A phenylalanine on a strand of the target, an antibiotic biosynthesis monooxygenase from Zymomonas, marks the spot where a loop and a helix of an 86-residue minibinder both make contact.

Target sequence: MTNAIDIVASVQAKEGHEAEVEKIMKAAVPPSRAEAGNVKYDVHKDLQHKGHFVFIERWANNAAIGEHGATPHFQKLVHDLEPISDGLDVVFLECLTEKSLA

Starting binder: HHFFYHFKLSGKNWLLFVLIQMQVFIVGNAIEELVKIGKLSPEVERFINEVDFINNNFEGFSKKEMKEALKILARIKKKAEKLLAQ

Modelled complex:
């Protein structure tokens, strides 16, 4: 069994575009959760910084990440965010404290 | 060898950048597994160097260069996965 991969992906909306970025990011959740390799896919609002939103994700393996990148809904998400966002920060993570579900 | 998997985008061509970073991550993990199971070779060392070059420089690539980098990464991915299956 290959190791699960966590992703933390942060988006900073341009001033005045906060509601639109939130809407776009929320719309990506159902189709991403429907992917066979998706373990977790949630969007969060930063409680301290206006217009800063965060995906917290878990994918079953490398193949799942590759399949996600190829989906129309992922490519639409990135395309729609670019003109109304100041930045995108992505980090790929291994959970060091992963509990077995046993 | 460890590949560094963190990036920040503030320019244009976000889709190409994100796809390159995802492929660097996928291919990098496959290469790291090859090294871990003792399959380091001149070929695998070449994969390391090619992926490392792309990872360290792709923010400065033209759009044409980014598309070429994706082709290179796909080729390395296929070869690395074949070696892992042996």
């Amino acid at each position: 069994m290959t190791n699960a991969i966590d992703i933390v992906a942060s988006v900073q909306a341009k001033e005045g575009h906060e509601a639109e970025v939130e809407k776009i990011m929320k719309a990506a959740v159902p189709p991403s959760r429907a992917e066979a390799g998706n373990v977790k896919y949630d969007v969060h609002k930063d409680l301290q910084h206006k217009g800063h939103f965060v995906f917290i994700e878990r994918w079953a393996n490398n193949a799942a990440i590759g399949e996600h990148g190829a989906t129309p809904h992922f490519q639409k998400l990135v395309h729609d965010l670019e003109p109304i966002s100041d930045g995108l920060d992505v980090v790929f993570l291994e959970c060091l404290t992963e509990k077995s579900l046993a | 060898h460890h590949f560094f998997y963190h990036f920040k985008l503030s320019g244009k061509n976000w889709l190409l950048f994100v796809l390159i970073q995802m492929q660097v991550f996928i291919v990098g993990n496959a290469i790291e597994e090859l090294v871990k199971i003792g399959k380091l070779s001149p070929e695998v060392e070449r994969f390391i160097n090619e992926v490392d070059f792309i990872n360290n420089n792709f923010e400065g690539f033209s759009k044409k260069e980014m598309k070429e980098a994706l082709k290179i990464l796909a080729r390395i991915k296929k070869k690395a996965e074949k070696l892992l299956a042996q």

That residue is target Phe92. Beside it, the binder's strand pairs with target Leu88 to Val90, while the binder's first helix lies across the target's helical surface from Asn62 to Glu82. All structures and binding effects here are computed from modelled interfaces, not measured. Each trial makes substitutions in the parent sequence, meaning the best binder so far.

## Trial 1: positions 9 and 14

The substitutions are p.Leu9Ile and p.Trp14Tyr. Strand residue Leu9 pairs with target Leu88, and Trp14, in the first helix, touches target Leu81, Glu82, Ser85, Gly87 and Leu88. Bearing both, the binder is predicted to bind far less strongly.

Ile9 keeps its contacts, while Tyr14 gains hydrogen bonds to target Ser85 and Gly87 but loses both leucines. Polar bonds may be a poor exchange for hydrophobic packing here, though neither substitution is tested alone.

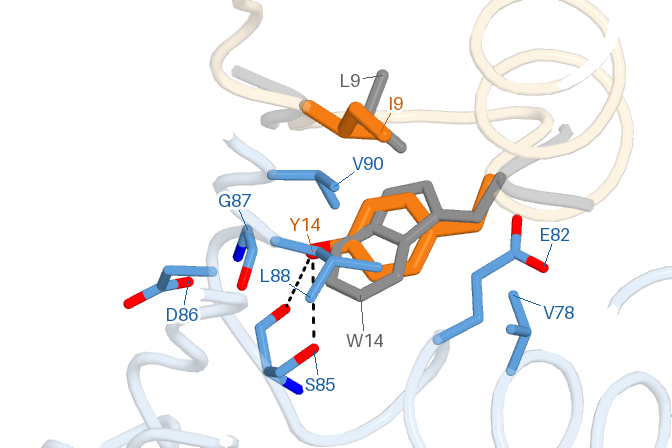
Substitutions p.Trp14Tyr and p.Leu9Ile, with old side chains gray, new ones orange, and target residues, including Glu82, Ser85 and Leu88, blue. These views use one predicted model apiece and draw its polar contacts as dashes; the text goes by what most predictions agree on, which may be fewer bonds.

## Trial 2: position 26

The substitution p.Ile26Phe enlarges a first-helix residue resting against target Asn62 and Ile65. With it in place, predicted binding is far weaker than for the parent sequence.

No reliable bound arrangement emerges, so there are no new contacts to interpret. The ring may simply be too large for this spot.

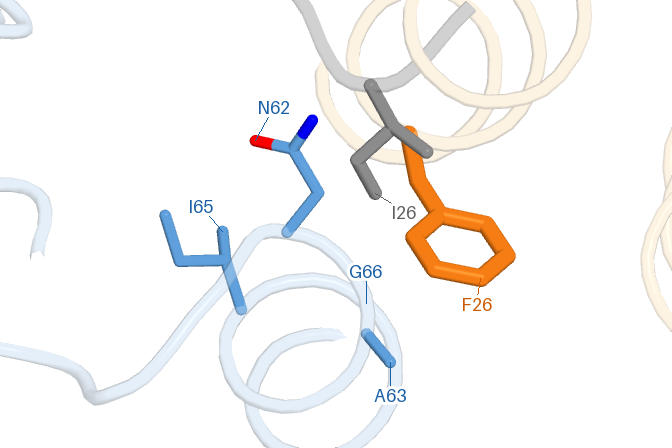
Substitution p.Ile26Phe beside target Asn62, Ile65 and Gly66.

## Trial 3: positions 14 and 29

Here p.Trp14Leu accompanies p.Asn29Gln. Trp14 spans the patch around target Glu82 and Leu88, and Asn29, further along the helix, hydrogen-bonds to target Asn62. Per the model, binding moves upward, and both substitutions enter the parent sequence.

Leu14 sits against target Val78 and Glu82, and Gln29 touches Asn62 without the hydrogen bond. A compact aliphatic side chain at 14 may fit the target helix better, but the gain belongs to the pair.

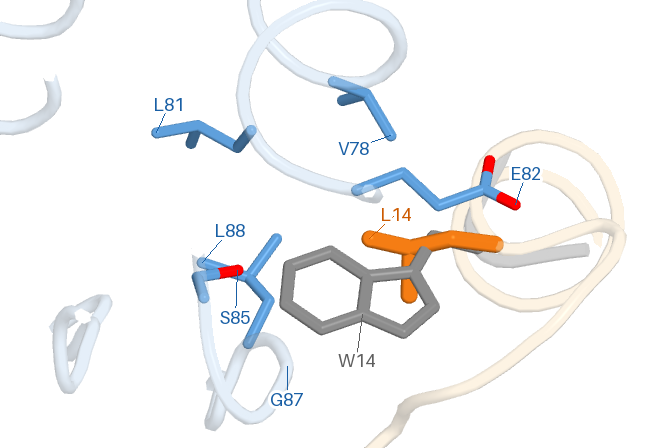
Substitution p.Trp14Leu with target Val78, Glu82 and Leu88.

## Trial 4: position 59

The substitution p.Glu59Lys reverses a charge in the second helix, at a residue with no lasting target contact. Bearing it, the binder is predicted to bind with essentially unchanged strength, so the parent sequence stays.

Lys59 also stays off the target, which probably explains the indifference.

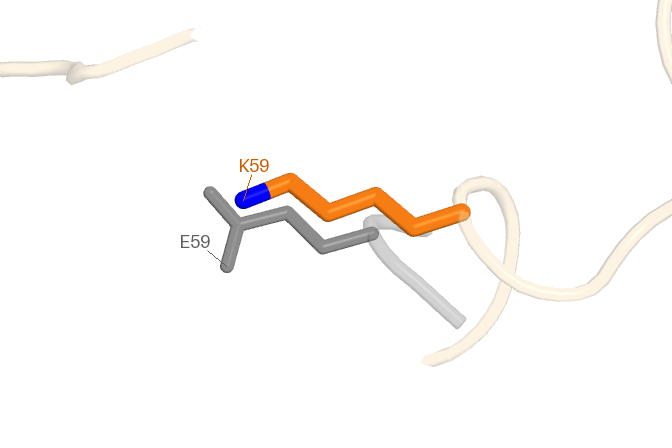
Substitution p.Glu59Lys, with no target residue close enough to draw.

## Trial 5: positions 4 and 17

Two phenylalanines without steady target contacts are replaced, by p.Phe4Asn in the opening loop and p.Phe17Lys in the first helix. With these in place, modelled binding is stronger than for the parent sequence, and both are carried forward.

Neither new residue engages the target, so contacts do not explain the gain. Polar side chains may suit these positions better if they face solvent.

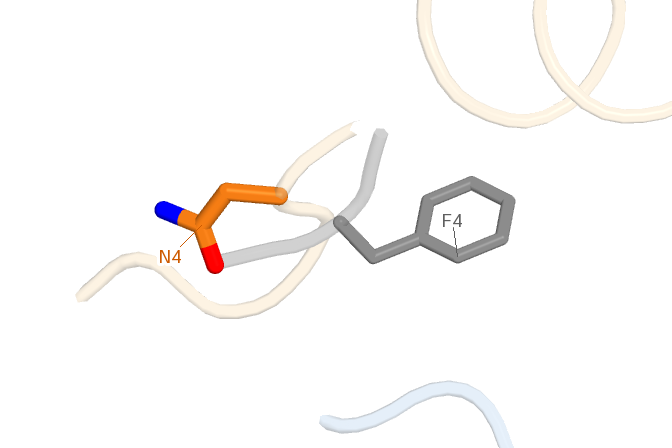
Substitution p.Phe4Asn, with no target residue in drawing range.

## Trial 6: positions 9 and 10

This trial combines p.Leu9Ile and p.Ser10Gly. Leu9 shares a backbone hydrogen bond with target Leu88, and loop residue Ser10 grazes target Asp86 and Gly87. Computed binding moves neither up nor down, and the pair is not kept.

Both new residues preserve those contacts. Strand pairing uses backbone atoms, which plausibly leaves some freedom in the side chain.

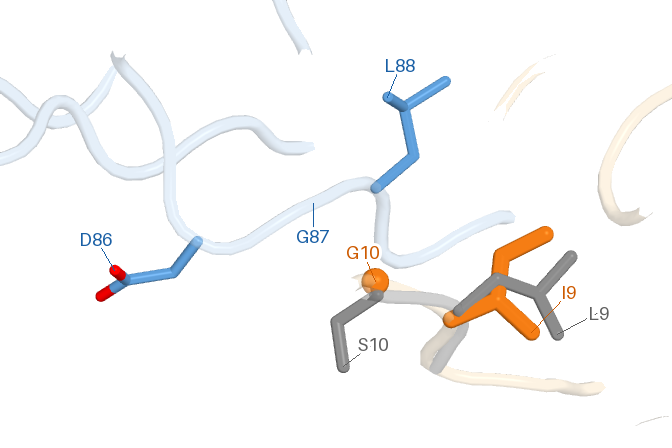
Substitutions p.Leu9Ile and p.Ser10Gly near target Asp86, Gly87 and Leu88.

## Trial 7: position 7

The substitution p.Phe7Arg alters a strand residue that, in this parent sequence, only brushes target Leu88, Asp89 and Val90. Bearing it, the binder is expected to bind about as strongly as before, and Phe7 stays.

Arg7 is equally peripheral. It forms no steady salt bridge with target Asp89, so its charge apparently adds little.

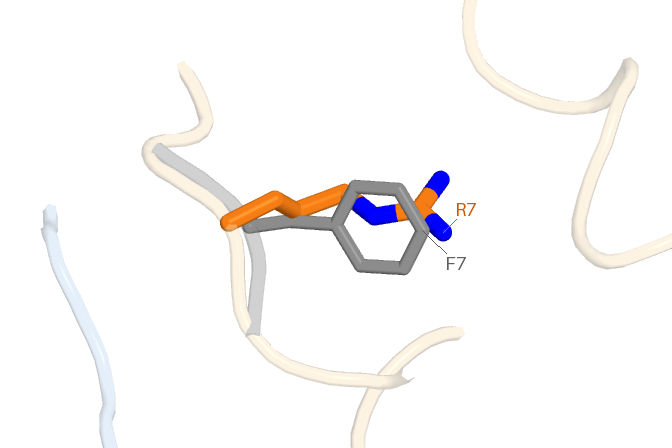
Substitution p.Phe7Arg, with no target residue near enough to appear.

## Trial 8: position 21

The substitution p.Gln21Ala shortens a first-helix residue lying against target Phe92. Per the model, binding moves upward, and Ala21 joins the parent sequence.

Ala21 hardly reaches Phe92, but binder Tyr5 and Phe7 now both meet that ring. Removing the polar side chain may make room for aromatic packing, and alanine also favors helices.

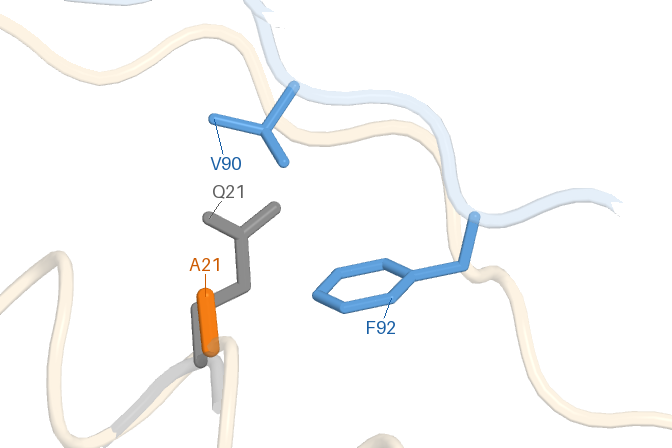
Substitution p.Gln21Ala beside target Val90 and Phe92.

## Trial 9: positions 13 and 18

Next come p.Asn13Ser and p.Val18Trp. Loop residue Asn13 makes a backbone hydrogen bond to target Glu82, and helical Val18 touches target Phe74. With both in place, predicted binding is weaker than for the parent sequence.

Ser13 retains the bond, while Trp18 adds target Val78, Leu88 and Val90 to its contacts. Touching more residues need not mean fitting better: the bulky ring may strain the packing, although its effect is not isolated.

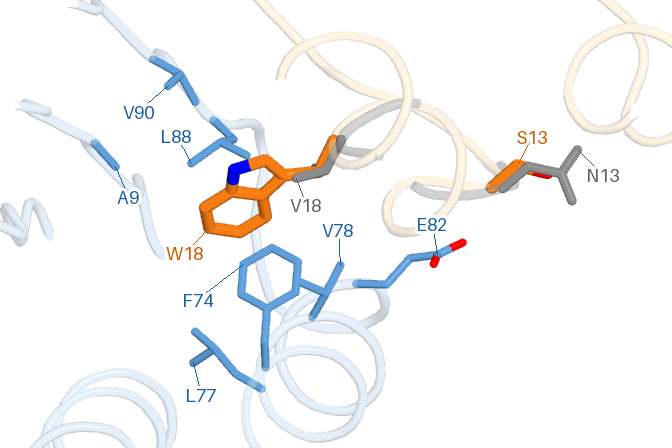
Substitutions p.Val18Trp and p.Asn13Ser among target Phe74, Val78, Glu82 and Leu88.

## Trial 10: position 25

The substitution p.Phe25Gly removes a first-helix ring that contacts target Ile5, Ile65 and Phe92. Bearing it, the binder is predicted to bind far less strongly.

Gly25 holds none of those contacts. The likely cost is an uncovered hydrophobic patch between the target's strands and helix, perhaps compounded by glycine loosening the binder helix.

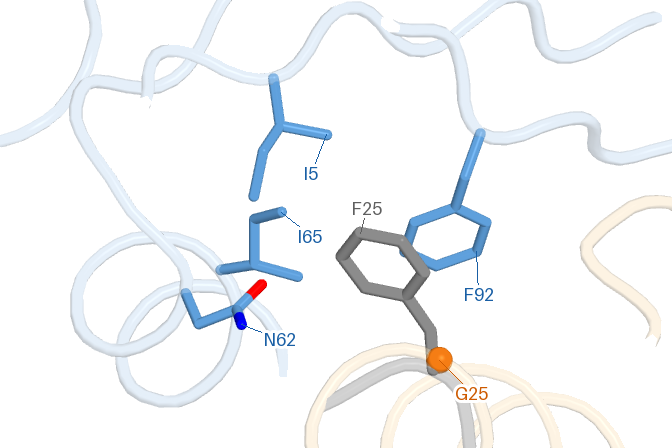
Substitution p.Phe25Gly facing target Ile5, Ile65 and Phe92.

## Trial 11: positions 25 and 33

Now p.Phe25Asp replaces the same ring, while p.Glu33Ser changes a first-helix residue touching target Met1. Modelled binding moves sharply downward relative to the parent sequence.

Asp25 reaches only target Phe92, and Ser33 loses Met1. A short, charged side chain probably suits the hydrophobic patch poorly, though the second substitution may contribute.

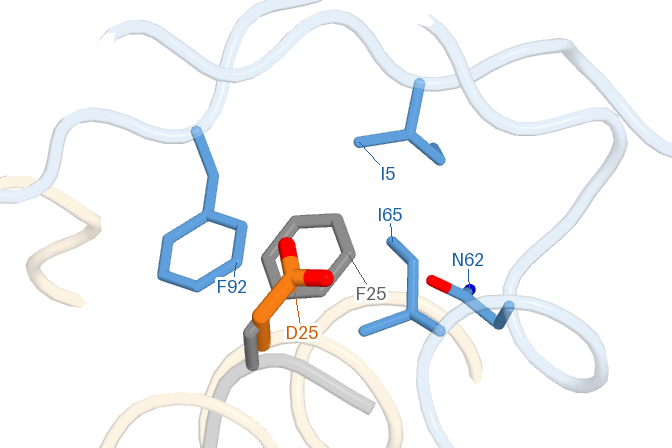
Substitution p.Phe25Asp with target Ile5, Ile65 and Phe92.

## Trial 12: position 30

The substitution p.Ala30Lys lengthens a first-helix residue that has no regular partner on the target. With it in place, predicted binding is about the same as for the parent sequence, which is retained.

Lys30 finds no partner either, suggesting that this position points away from the interface.

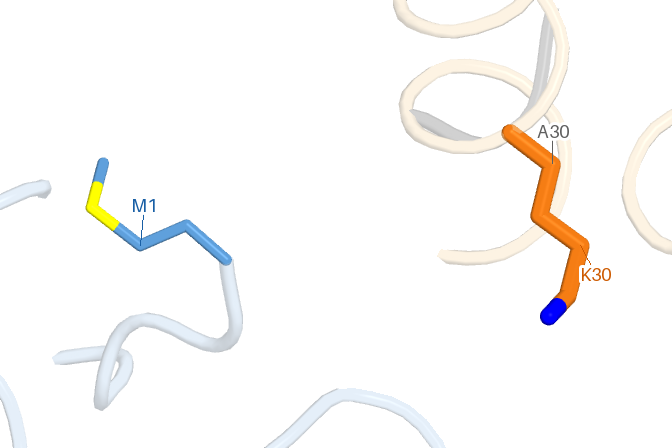
Substitution p.Ala30Lys near target Met1.

## Trial 13: positions 6 and 77

This trial pairs p.His6Arg with p.Lys77Leu. Strand residue His6 hydrogen-bonds to target Asp89 and touches Val91, whereas binder Lys77, in the third helix, lies off the interface. Per the model, binding moves neither up nor down, and neither substitution is kept.

Arg6 forms a salt bridge with Asp89 and still meets Val91, while Leu77 remains unengaged. The cost of removing water from the charges may offset their attraction.

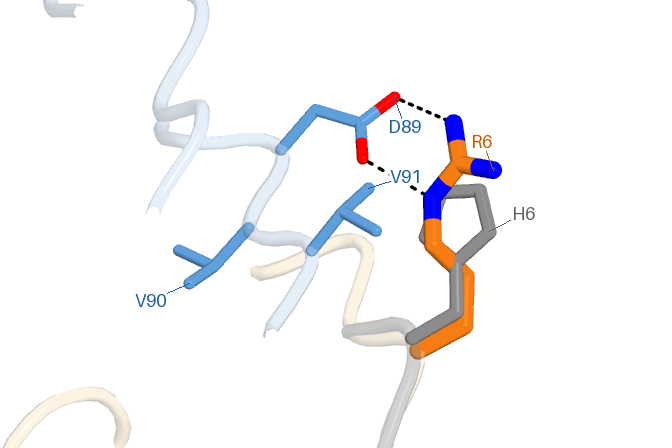
Substitution p.His6Arg alongside target Asp89, Val90 and Val91.

## Trial 14: positions 5 and 18

The substitutions are p.Tyr5Met and p.Val18Phe. Loop residue Tyr5 leans on target Phe92, and Val18 on target Phe74. Bearing both, the binder is computed to bind far less strongly.

Met5 makes a backbone hydrogen bond to Phe92 in place of the packing, and Phe18 spreads across target Phe74, Val78, Leu88 and Val90. Crowding at 18 would agree with the tryptophan result, but losing the Tyr5 ring may also matter.

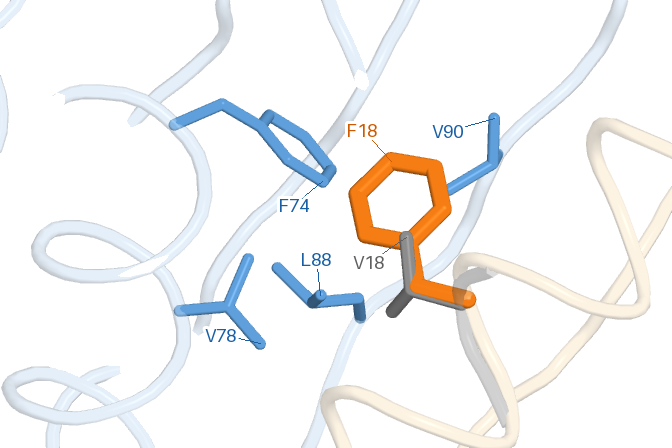
Substitution p.Val18Phe among target Phe74, Val78, Leu88 and Val90.

## Trial 15: positions 18 and 55

Here p.Val18Thr alters the residue against target Phe74, and p.Asn55Met alters a second-helix residue outside the interface. With both in place, expected binding is about the same, so the parent sequence stands.

Thr18 still touches Phe74, and Met55 makes no steady contact. Threonine resembles valine in shape, suggesting that size matters more at 18 than strict hydrophobicity.

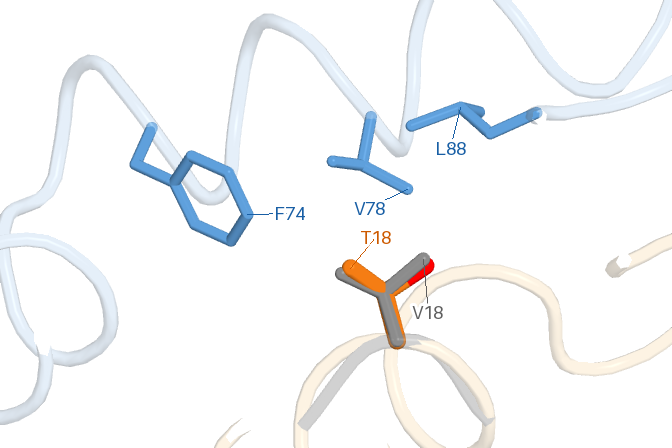
Substitution p.Val18Thr near target Phe74, Val78 and Leu88.

## Trial 16: positions 22 and 25

The first helix receives p.Met22Val and p.Phe25Pro. Met22 contacts target Ile65, Gly69 and Phe74, and Phe25 covers target Ile5, Ile65 and Phe92. Predicted binding moves steeply downward from the parent sequence.

Val22 merely skims the target, Pro25 keeps only Phe92, and binder Ile26 loses target Ile65. Shorter side chains and proline's tendency to distort helices probably share the blame.

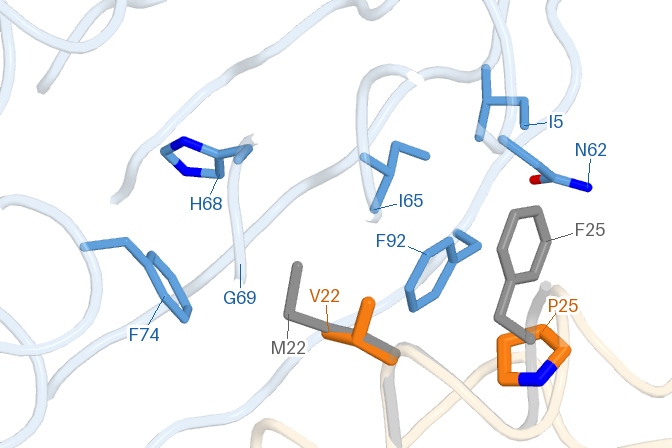
Substitutions p.Met22Val and p.Phe25Pro opposite target Ile5, Ile65, Phe74 and Phe92.

## Trial 17: positions 14 and 29

This trial combines p.Leu14Phe and p.Gln29Met. Leu14 rests on target Val78 and Glu82, and Gln29 on target Asn62. Bearing the pair, the binder is predicted to bind less strongly.

Met29 keeps its contact and Phe14 adds target Gly87 and Leu88, but binder Asn13 and Leu19 lose target Glu82 and Gly69, respectively. The ring may displace the helix, although the two substitutions cannot be separated.

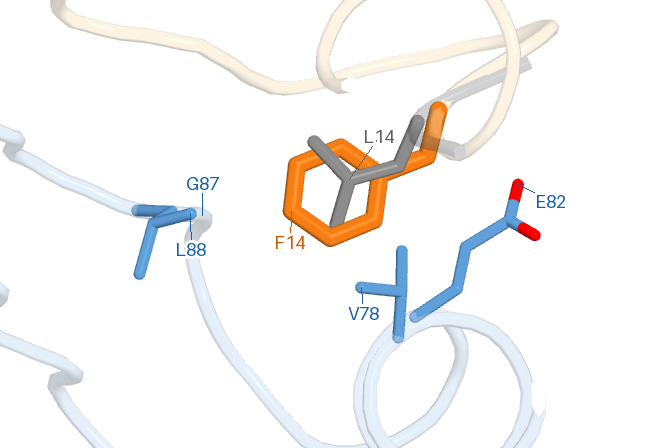
Substitution p.Leu14Phe with target Val78, Glu82, Gly87 and Leu88.

## What the target wants

The best design comes from trial 8 and carries p.Phe4Asn, p.Trp14Leu, p.Phe17Lys, p.Gln21Ala and p.Asn29Gln. Its interface is confidently modelled, and its predicted binding is far stronger than that of the starting binder.

Final binder: HHFNYHFKLSGKNLLLKVLIAMQVFIVGQAIEELVKIGKLSPEVERFINEVDFINNNFEGFSKKEMKEALKILARIKKKAEKLLAQ

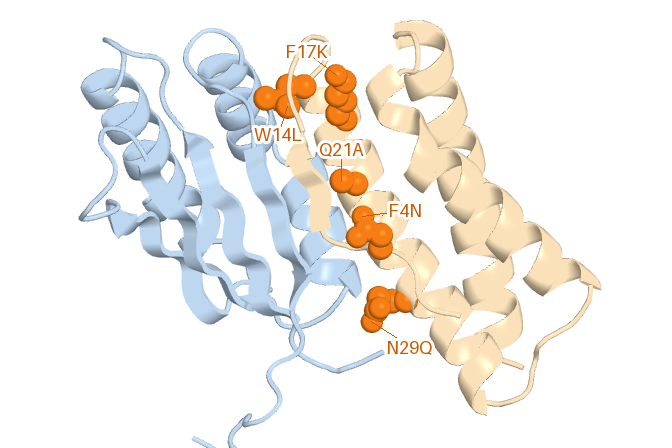
The final complex, with the target pale blue, the binder pale orange, and side chains that differ from the start as orange spheres.

The predictions favor a binder strand whose backbone at positions 7 and 9 pairs with target Val90 and Leu88, with histidine or arginine at 6 facing target Asp89. Beside it, they favor a hydrophobic helix face: Phe25 over target Ile5, Ile65 and Phe92, Met22 reaching target Ile65 and Phe74, and Ile26 against target Asn62 and Ile65.

Elsewhere they favor modest size, with alanine at binder position 21 and, judging from paired substitutions, leucine at 14 and valine or threonine at 18. Polar residues at 4 and 17 are favored together. The predictions argue against glycine, aspartate or proline at 25, phenylalanine at 26, and probably aromatic rings at 14 and 18, even when those rings touch more of the target.